# Reshaping a minibinder against a Wzt C-terminal domain

The surface this binder covered was a stretch of beta strands bordered by loops, on a Wzt C-terminal domain-containing protein from Flavobacteriaceae. The strands displayed isoleucine, valine, leucine and tyrosine side chains, while the loops added tryptophans and a mix of smaller residues.

Target sequence: MTNTLNIKKADNQLILIAYQWSKSYEICNVKYAGDIDLKIDIKEGEYTGPVKVKGTVPSNPQTVNLPKGDYTLVYVGLNWGGPYNFEFEFNKKKYELLNDPNKPLVGAIWSLGNDSISFNVIKETSTVV

Starting binder, a helical protein of 93 residues: LREKVRELRRMVEKLYSETSNPMIAAFLKLAFTFIDYVENGKVKEAEAALVELQAIHKVLKENYPDQVGEEYDEAMKLMKKVMVEAHEEALRN

Structure prediction before any mutation:
């Protein structure tokens, strides 16, 4: 089963991290003020480093490899000032924190109080179409 | 473990009282959350918080190198030591 991530809003900055006991792997680090459609597939393999977006958003799906095992996905939404908007889908489940003009938050405003997100990375059975 | 947690809490409290930067203050609030998880035996939650803290610390050092200095490095080191001891305690049945 391939784990799929789709980043839709990362205003001002969204970082997703997979951790496994004492090891953590940055999956993405995205700074973007508008709407995006950044697709990231998480596959079994030697860690390939994070998807970083600082301006230009890749138009094609990206891949991040992780060693096989069980992981927790954590996220950090950072607001450096102004309105904030965070939205991603992970394995068809939506996670979001959208701007509330009555709550002008600054700092690491999206990193606490969310449900644990667990997933596993296993070697996929090769299927050639 | 309790002694290191008390030392860590004092360090985080001092840093929190000294900063006027809301980005750094938010980081330190997450550090208090980490400490609370450790004190309540919530090892998995503490580890998740530490992962987030490490990512935020890196970003803050890049953006505020003059404000996020050696004392923050020492706080991160102590958090890692606390995390290791919390794991070891959890493994002792």
């Amino acid at each position: 089963m391939t784990n799929t991530l789709n980043i839709k809003k990362a205003d001002n900055q969204l970082i997703l991290i997979a951790y496994q006991w004492s090891k953590s792997y940055e999956i993405c680090n995205v700074k973007y003020a508008g709407d995006i459609d950044l697709k990231i597939d998480i596959k079994e393999g030697e860690y390939t480093g994070p998807v970083k977006v600082k301006g230009t958003v890749p138009s094609n799906p990206q891949t991040v490899n992780l060693p096989k095992g069980d992981y927790t996905l954590v996220y950090v939404g950072l607001n450096w000032g102004g309105p904030y908007n965070f939205e991603f889908e992970f394995n068809k489940k939506k996670y979001e924190l959208l701007n509330d003009p009555n709550k002008p938050l600054v700092g690491a405003i999206w990193s606490l109080g969310n449900d644990s997100i667990s997933f596993n990375v296993i070697k996929e059975t090769s299927t050639v179409v | 473990l309790r002694e290191k947690v008390r030392e860590l809490r004092r360090m985080v409290e001092k840093l929190y009282s000294e900063t006027s930067n809301p980005m750094i203050a938010a980081f330190l609030k997450l550090a208090f959350t980490f400490i609370d998880y450790v004190e309540n035996g919530k090892v998995k939650e503490a580890e998740a918080a530490l992962v987030e803290l490490q990512a935020i610390h890196k970003v803050l050092k890049e953006n505020y190198p003059d404000q996020v200095g050696e004392e923050y490095d020492e706080a991160m080191k102590l958090m890692k030591k606390v995390m290791v001891e919390a794991h070891e305690e959890a493994l002792r049945n």

The binder's third helix lay across the strands, reaching from target Trp21 to target Trp80. Its second helix followed the target loop running from Val106 to Leu112. Each round made two swaps in the current lead, the best design up to that point. Every structure here, and every gain, loss or tie, came from computation rather than measurement.

## Round 1: M23L and V59Y

These swaps were predicted to weaken binding sharply. Binder Met23, on helix 2, had nestled among target Asn79, Trp80, Val106 and Gly107, while binder Val59, on helix 3, met Leu78 and Trp80. The variant could not be placed reliably, so disrupted packing around Trp80 was only a possible cause.

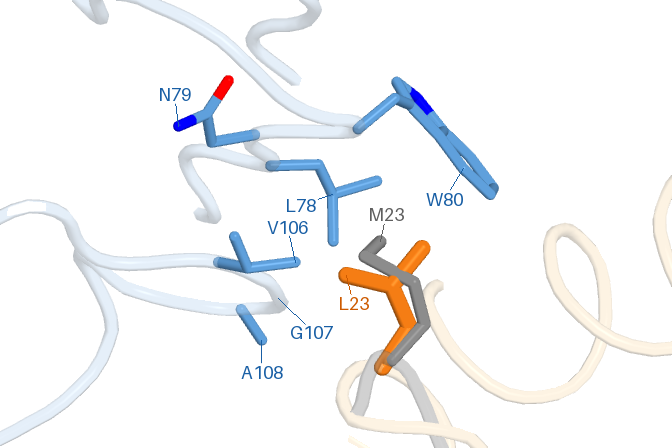
M23L laid onto the earlier pose near target Trp80 and Val106, with the old side chain gray, the new one orange and target residues blue. The close-ups each come from a single predicted structure, whose polar contacts are dashed; some don't hold up in repeat predictions, and the text doesn't count them.

## Round 2: A55M and N63L

Predicted binding fell steeply with this pair. Binder Ala55 had rested against target Ile17, and binder Asn63 against Trp80. Both replacements offered more hydrophobic surface, but no dependable complex emerged to show which was responsible.

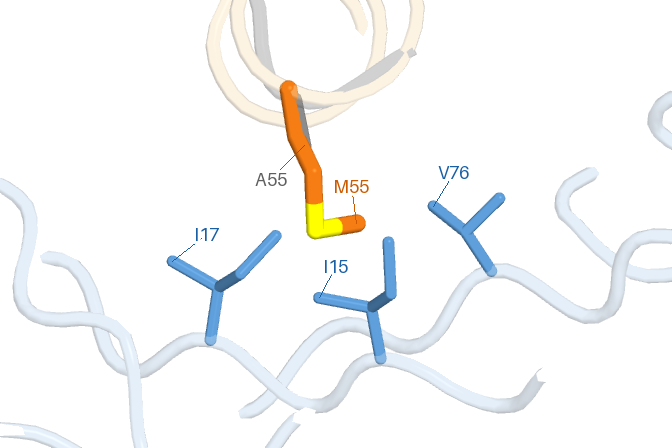
A55M overlaid on the earlier pose, beside target Ile15, Ile17 and Val76.

## Round 3: E47S and V51I

Together, these left predicted binding about the same. Shortening binder Glu47 to serine kept target Tyr19 but gave up Trp21. Binder Ile51 retained valine's contacts with target Ile17, Tyr19 and Val74 and also reached Ser24. Neither swap was kept.

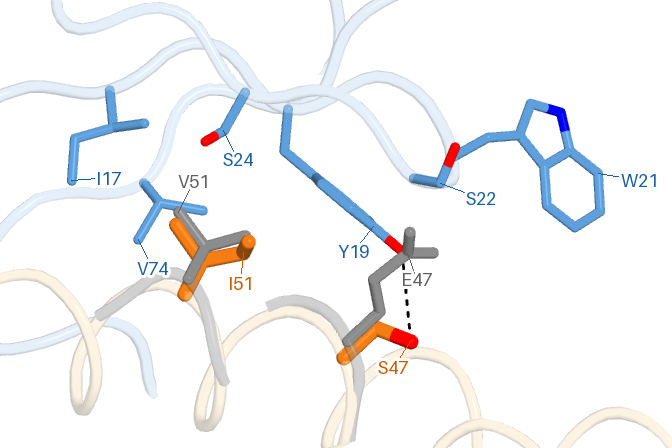
V51I and E47S with target Ile17, Tyr19, Trp21 and Val74.

## Round 4: A48E and I56W

This variant was predicted to bind far more weakly. Binder Ala48 had only grazed target Tyr19 and Val74, whereas binder Ile56 sat against Val76 and Ala108. A charge beside hydrophobic residues or an oversized ring could have been costly, though the modelled arrangement was too uncertain to tell.

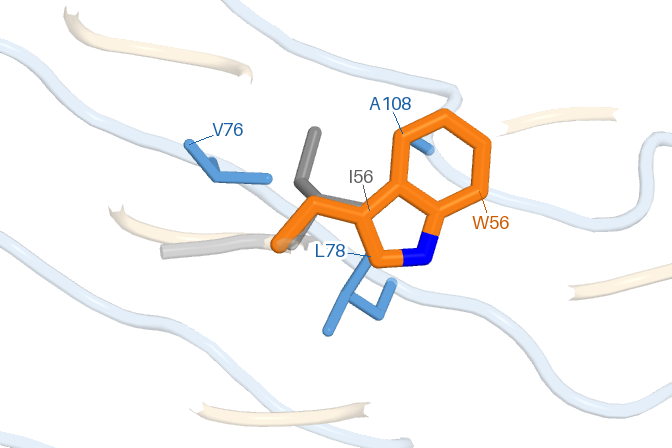
I56W with target Val76, Leu78 and Ala108.

## Round 5: M23V and E47W

Little change in binding was predicted. The shorter binder Val23 held on to target Trp80 and Gly107 but lost Asn79 and Val106. Binder Trp47 added target Ser22 to Tyr19 and Trp21, and binder Glu52 picked up Leu112. Gains and losses may have cancelled, and the starting design stayed in front.

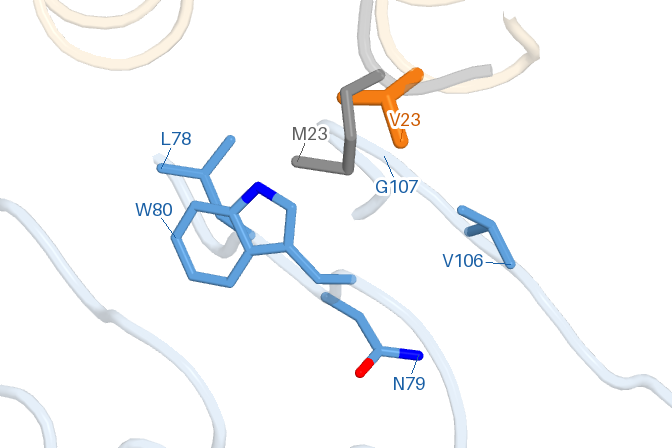
M23V near target Asn79, Trp80, Val106 and Gly107.

## Round 6: E52Q and A55L

Predicted binding held roughly steady. Binder Gln52 kept target Val74, Val76 and Ser111, added Leu112 and hydrogen-bonded to the Tyr75 backbone. Binder Leu55 reached beyond target Ile17 to Ile15 and Val76, while binder Val51 lost Val74. The extra contacts brought no clear benefit, and the swaps were dropped.

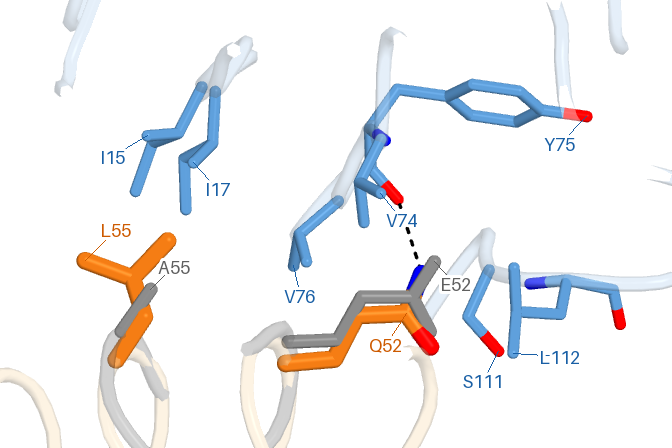
E52Q and A55L with target Ile15, Ile17, Tyr75 and Leu112.

## Round 7: M23V and V59M

The combination was predicted to weaken binding greatly. Both original side chains had touched target Trp80, and their replacements yielded no trustworthy structure. Because M23V had been tolerated in round 5, suspicion fell on V59M, although E47W might have masked a cost there.

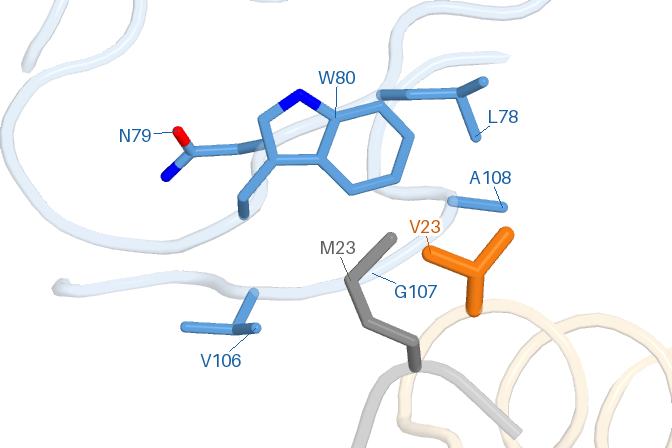
M23V with target Leu78, Trp80 and Gly107.

## Round 8: V51K and N63Y

A large loss of predicted binding followed these swaps. Lysine put a charge where binder Val51 had met target Ile17, Tyr19 and Val74, and tyrosine enlarged binder position 63 beside Trp80. Burying a charge is usually expensive, but with the binder's placement unresolved, that remained a guess.

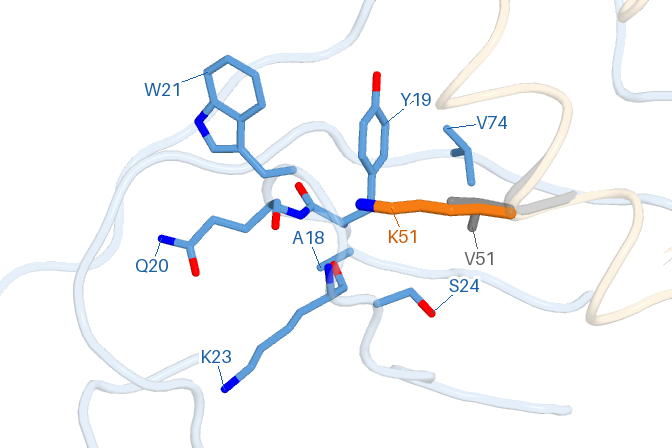
V51K superimposed on the earlier pose, near target Tyr19, Ser24 and Val74.

## Round 9: V51W and E52D

Binding was predicted to become much weaker. Binder Val51 and Glu52 had both leaned on target Val74. Tryptophan may have crowded the strands, and aspartate may have fallen short of target Ser111, but there was no reliable complex to check. The starting design was still the current lead.

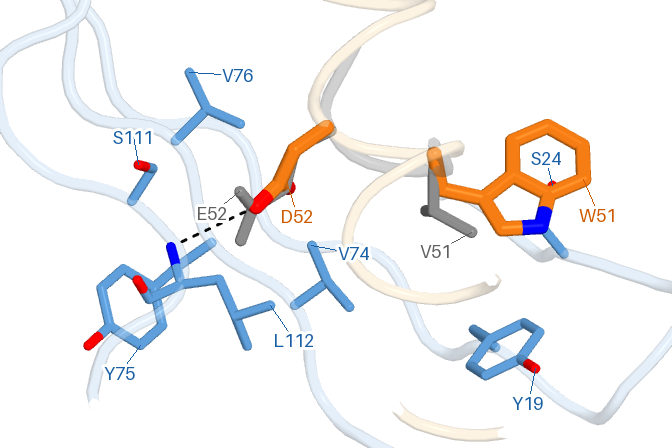
E52D and V51W with target Tyr19, Val74, Val76 and Ser111.

## Round 10: E47M and E52K

These swaps were predicted to strengthen binding greatly. Binder Met47 touched target Tyr19 and Trp21 as glutamate had, now offering the rings an uncharged partner. Binder Lys52 kept its contacts with target Val74, Val76 and Ser111, and gained hydrogen bonds to the Ser111 backbone and Asn114.

Lysine plausibly suited this spot because its carbon chain could cover the valines while its amino group reached the loop. Neither swap was tested alone, and both entered the current lead.

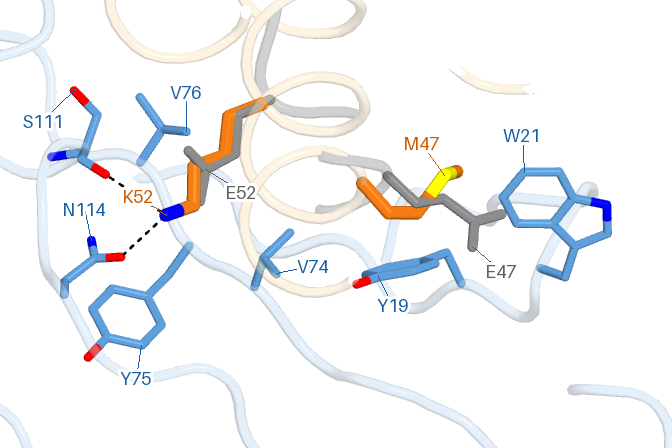
E52K and E47M with target Tyr19, Trp21, Ser111 and Asn114.

## Round 11: M47Q and V84K

The pair made little difference to predicted binding. Binder Gln47 stayed against target Tyr19 and Trp21 and added a hydrogen bond to the Trp21 backbone. Binder position 84, on helix 4, had no lasting target contact before or after. The current lead kept Met47 and Val84.

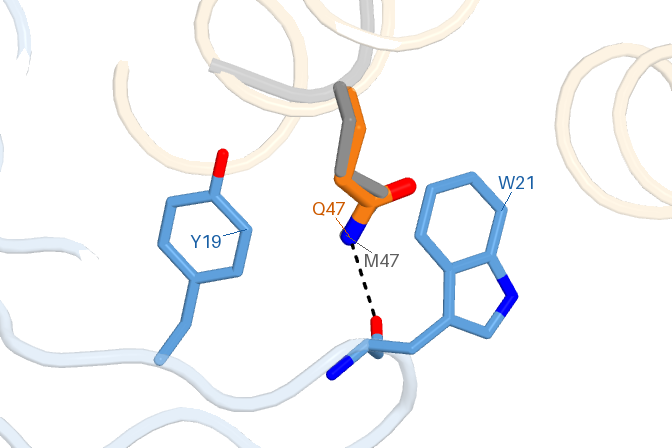
M47Q beside target Tyr19 and Trp21.

## Round 12: Y64Q and V84S

This variant was expected to bind about as well as the current lead, and was not kept. Glutamine at binder loop position 64 touched target Trp80 as tyrosine had, while Ser84 stayed out of the interface. Nearby contacts shuffled, with binder Met23 trading target Asn79 and Val106 for Leu78.

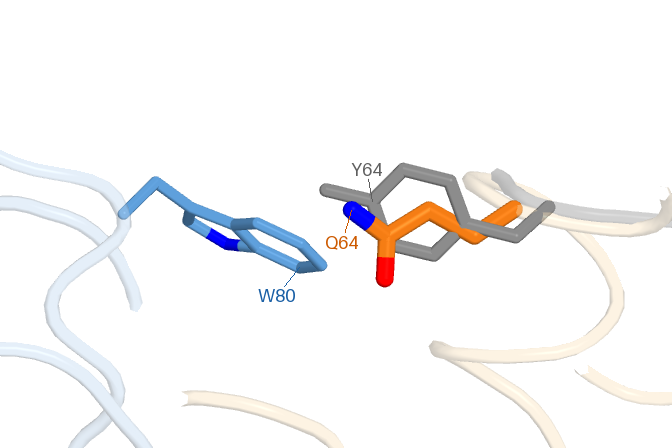
Y64Q beside target Trp80.

## Round 13: V51L and V84F

Predicted binding weakened sharply. Binder Leu51 kept target Tyr19 but lost Ile17 and Val74, and binder Met47 and Met83 both slipped off target Trp21. Since binder Phe84 made no stable target contact, leucine's shape was the likelier cause: valine and isoleucine branch next to the backbone, and leucine does not. An indirect effect of Phe84 remained possible.

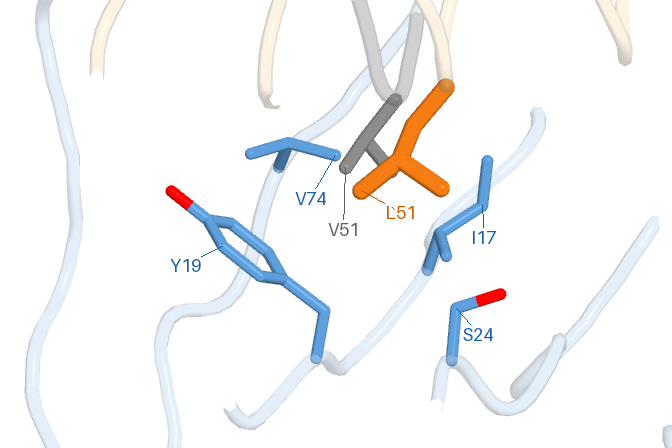
V51L with target Ile17, Tyr19, Ser24 and Val74.

## Round 14: A26Y and V59Q

Binding was predicted to become much stronger. Binder Ala26 had touched only target Gly107, whereas tyrosine also spread over Ala108, Ile109 and Leu112. Binder Gln59 kept valine's contact with target Trp80, reached Ile15 and hydrogen-bonded to Gln13.

The ring probably filled unused space along the loop, while the amide found a polar partner on the strands. The swaps shared the credit and joined Met47 and Lys52 in the current lead.

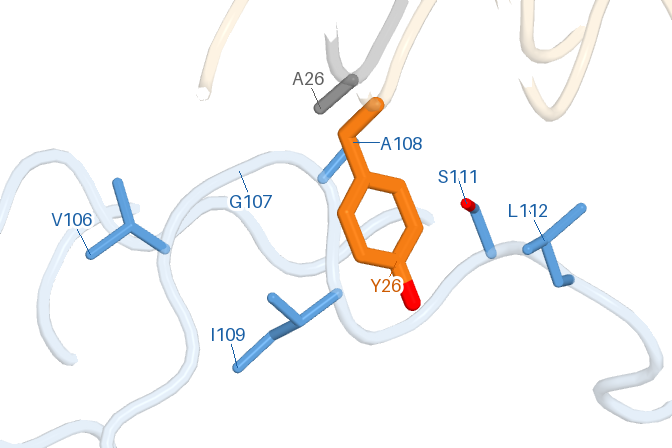
A26Y with target Gly107, Ala108, Ile109 and Leu112.

## Round 15: M23T and M83I

These substitutions were predicted to weaken binding severely. Binder Thr23 retained target Trp80 and Gly107 but lost Leu78, Asn79 and Val106, while binder Ile83 still met Trp21. Binder Tyr26 and Thr33 also left target Leu112, and binder Lys52 lost its bond to Asn114. Similarly sized valine had been tolerated at position 23 in an earlier design, so shortening alone was an incomplete explanation.

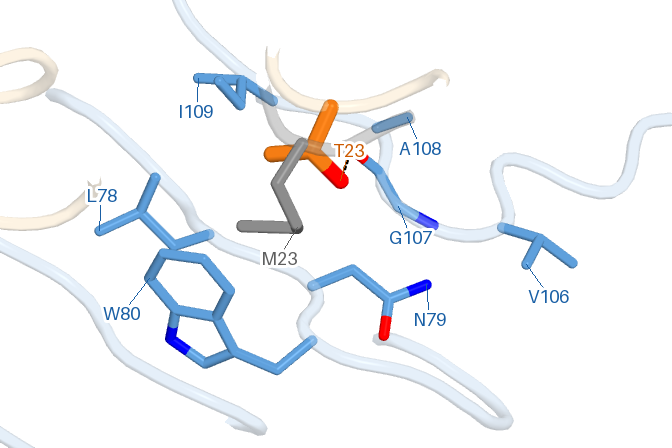
M23T with target Leu78, Asn79, Trp80 and Val106.

## Round 16: M47W and K52Y

The prediction was for far weaker binding. Binder Trp47 added target Ser22. Binder Tyr52 exchanged lysine's hydrogen bonds for ones to the backbones of target Tyr75 and Leu112, while binder Tyr26 lost Gly107 and Ile109. Trp47 had been tolerated in round 5, which pointed toward K52Y as the costlier swap.

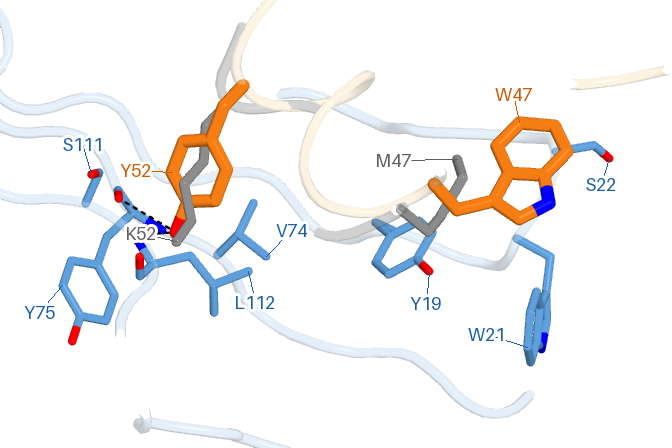
K52Y and M47W with target Tyr19, Trp21, Tyr75 and Leu112.

## Round 17: K52Q and M83S

Modelled binding dropped by a wide margin. Binder Gln52 still covered target Val74 and Val76 but no longer bonded to Ser111 or Asn114. Binder Ser83 gave up methionine's contact with target Trp21. Either loss could have mattered.

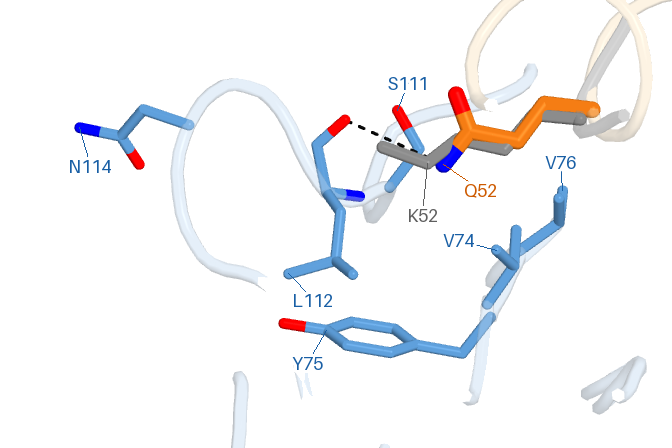
K52Q with target Val74, Val76, Ser111 and Asn114.

## Round 18: K52L and Q59F

This pair was predicted to weaken binding greatly. Binder Leu52 lay against target Val74, Tyr75, Val76 and Trp110, and binder Phe59 against Leu78 and Trp80. Neither side chain could supply the hydrogen bonds to target Ser111, Asn114 or Gln13, and binder Met23 came away from Asn79 and Trp80. The new hydrophobic packing apparently did not compensate.

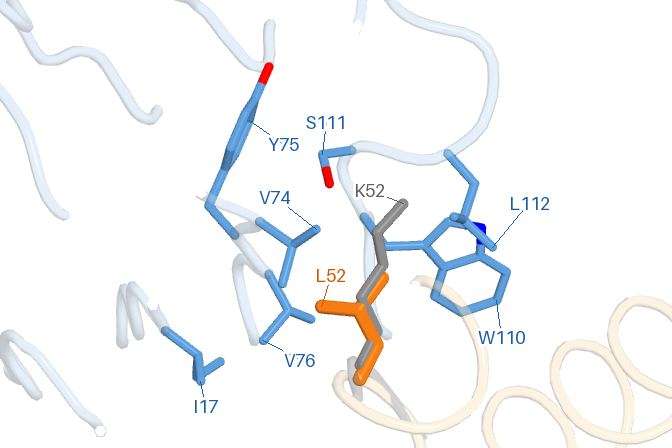
K52L with target Val74, Tyr75, Val76 and Trp110.

## The best design: A26Y, E47M, E52K and V59Q

The round 14 variant ranked highest, with a confidently modelled interface and far stronger predicted binding than the start.

Final sequence: LREKVRELRRMVEKLYSETSNPMIAYFLKLAFTFIDYVENGKVKEAMAALVKLQAIHKQLKENYPDQVGEEYDEAMKLMKKVMVEAHEEALRN

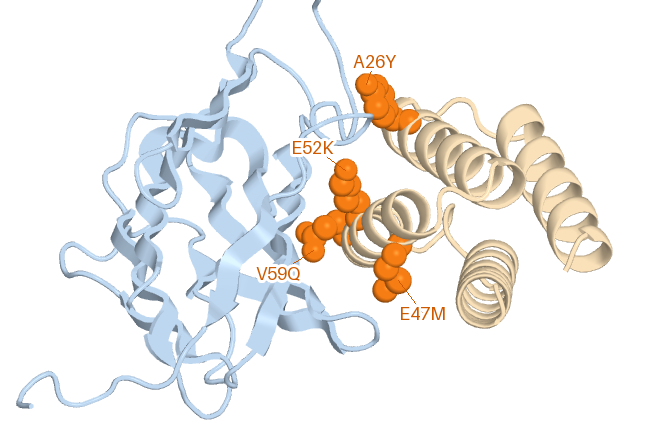
The whole final complex, with the target pale blue, the binder pale orange and the side chains changed by A26Y, E47M, E52K and V59Q as orange spheres.

## What this target wants

The predictions favored compact hydrophobic side chains over the strands: binder Val51, Ala55 and Ile56 against target Ile17, Tyr19, Val74 and Val76. Isoleucine at 51 and leucine at 55 were tolerated. Around that center, they favored long polar side chains, with binder Lys52 reaching target Ser111 and Asn114, and binder Gln59 reaching Gln13.

On helix 2, the preferred design placed Met23 beside target Trp80 and the broad ring of Tyr26 along the target's Gly107 to Leu112 loop. Binder Met47, Met83 and His87 gathered around target Trp21, though position 47 accepted varied chemistry.

Because swaps came in pairs, the cautions are inferences. The predictions argued against charge, great bulk or leucine's branching at binder position 51, large rings at 56 or 59, and giving up Lys52, even for a residue that touched more of the target.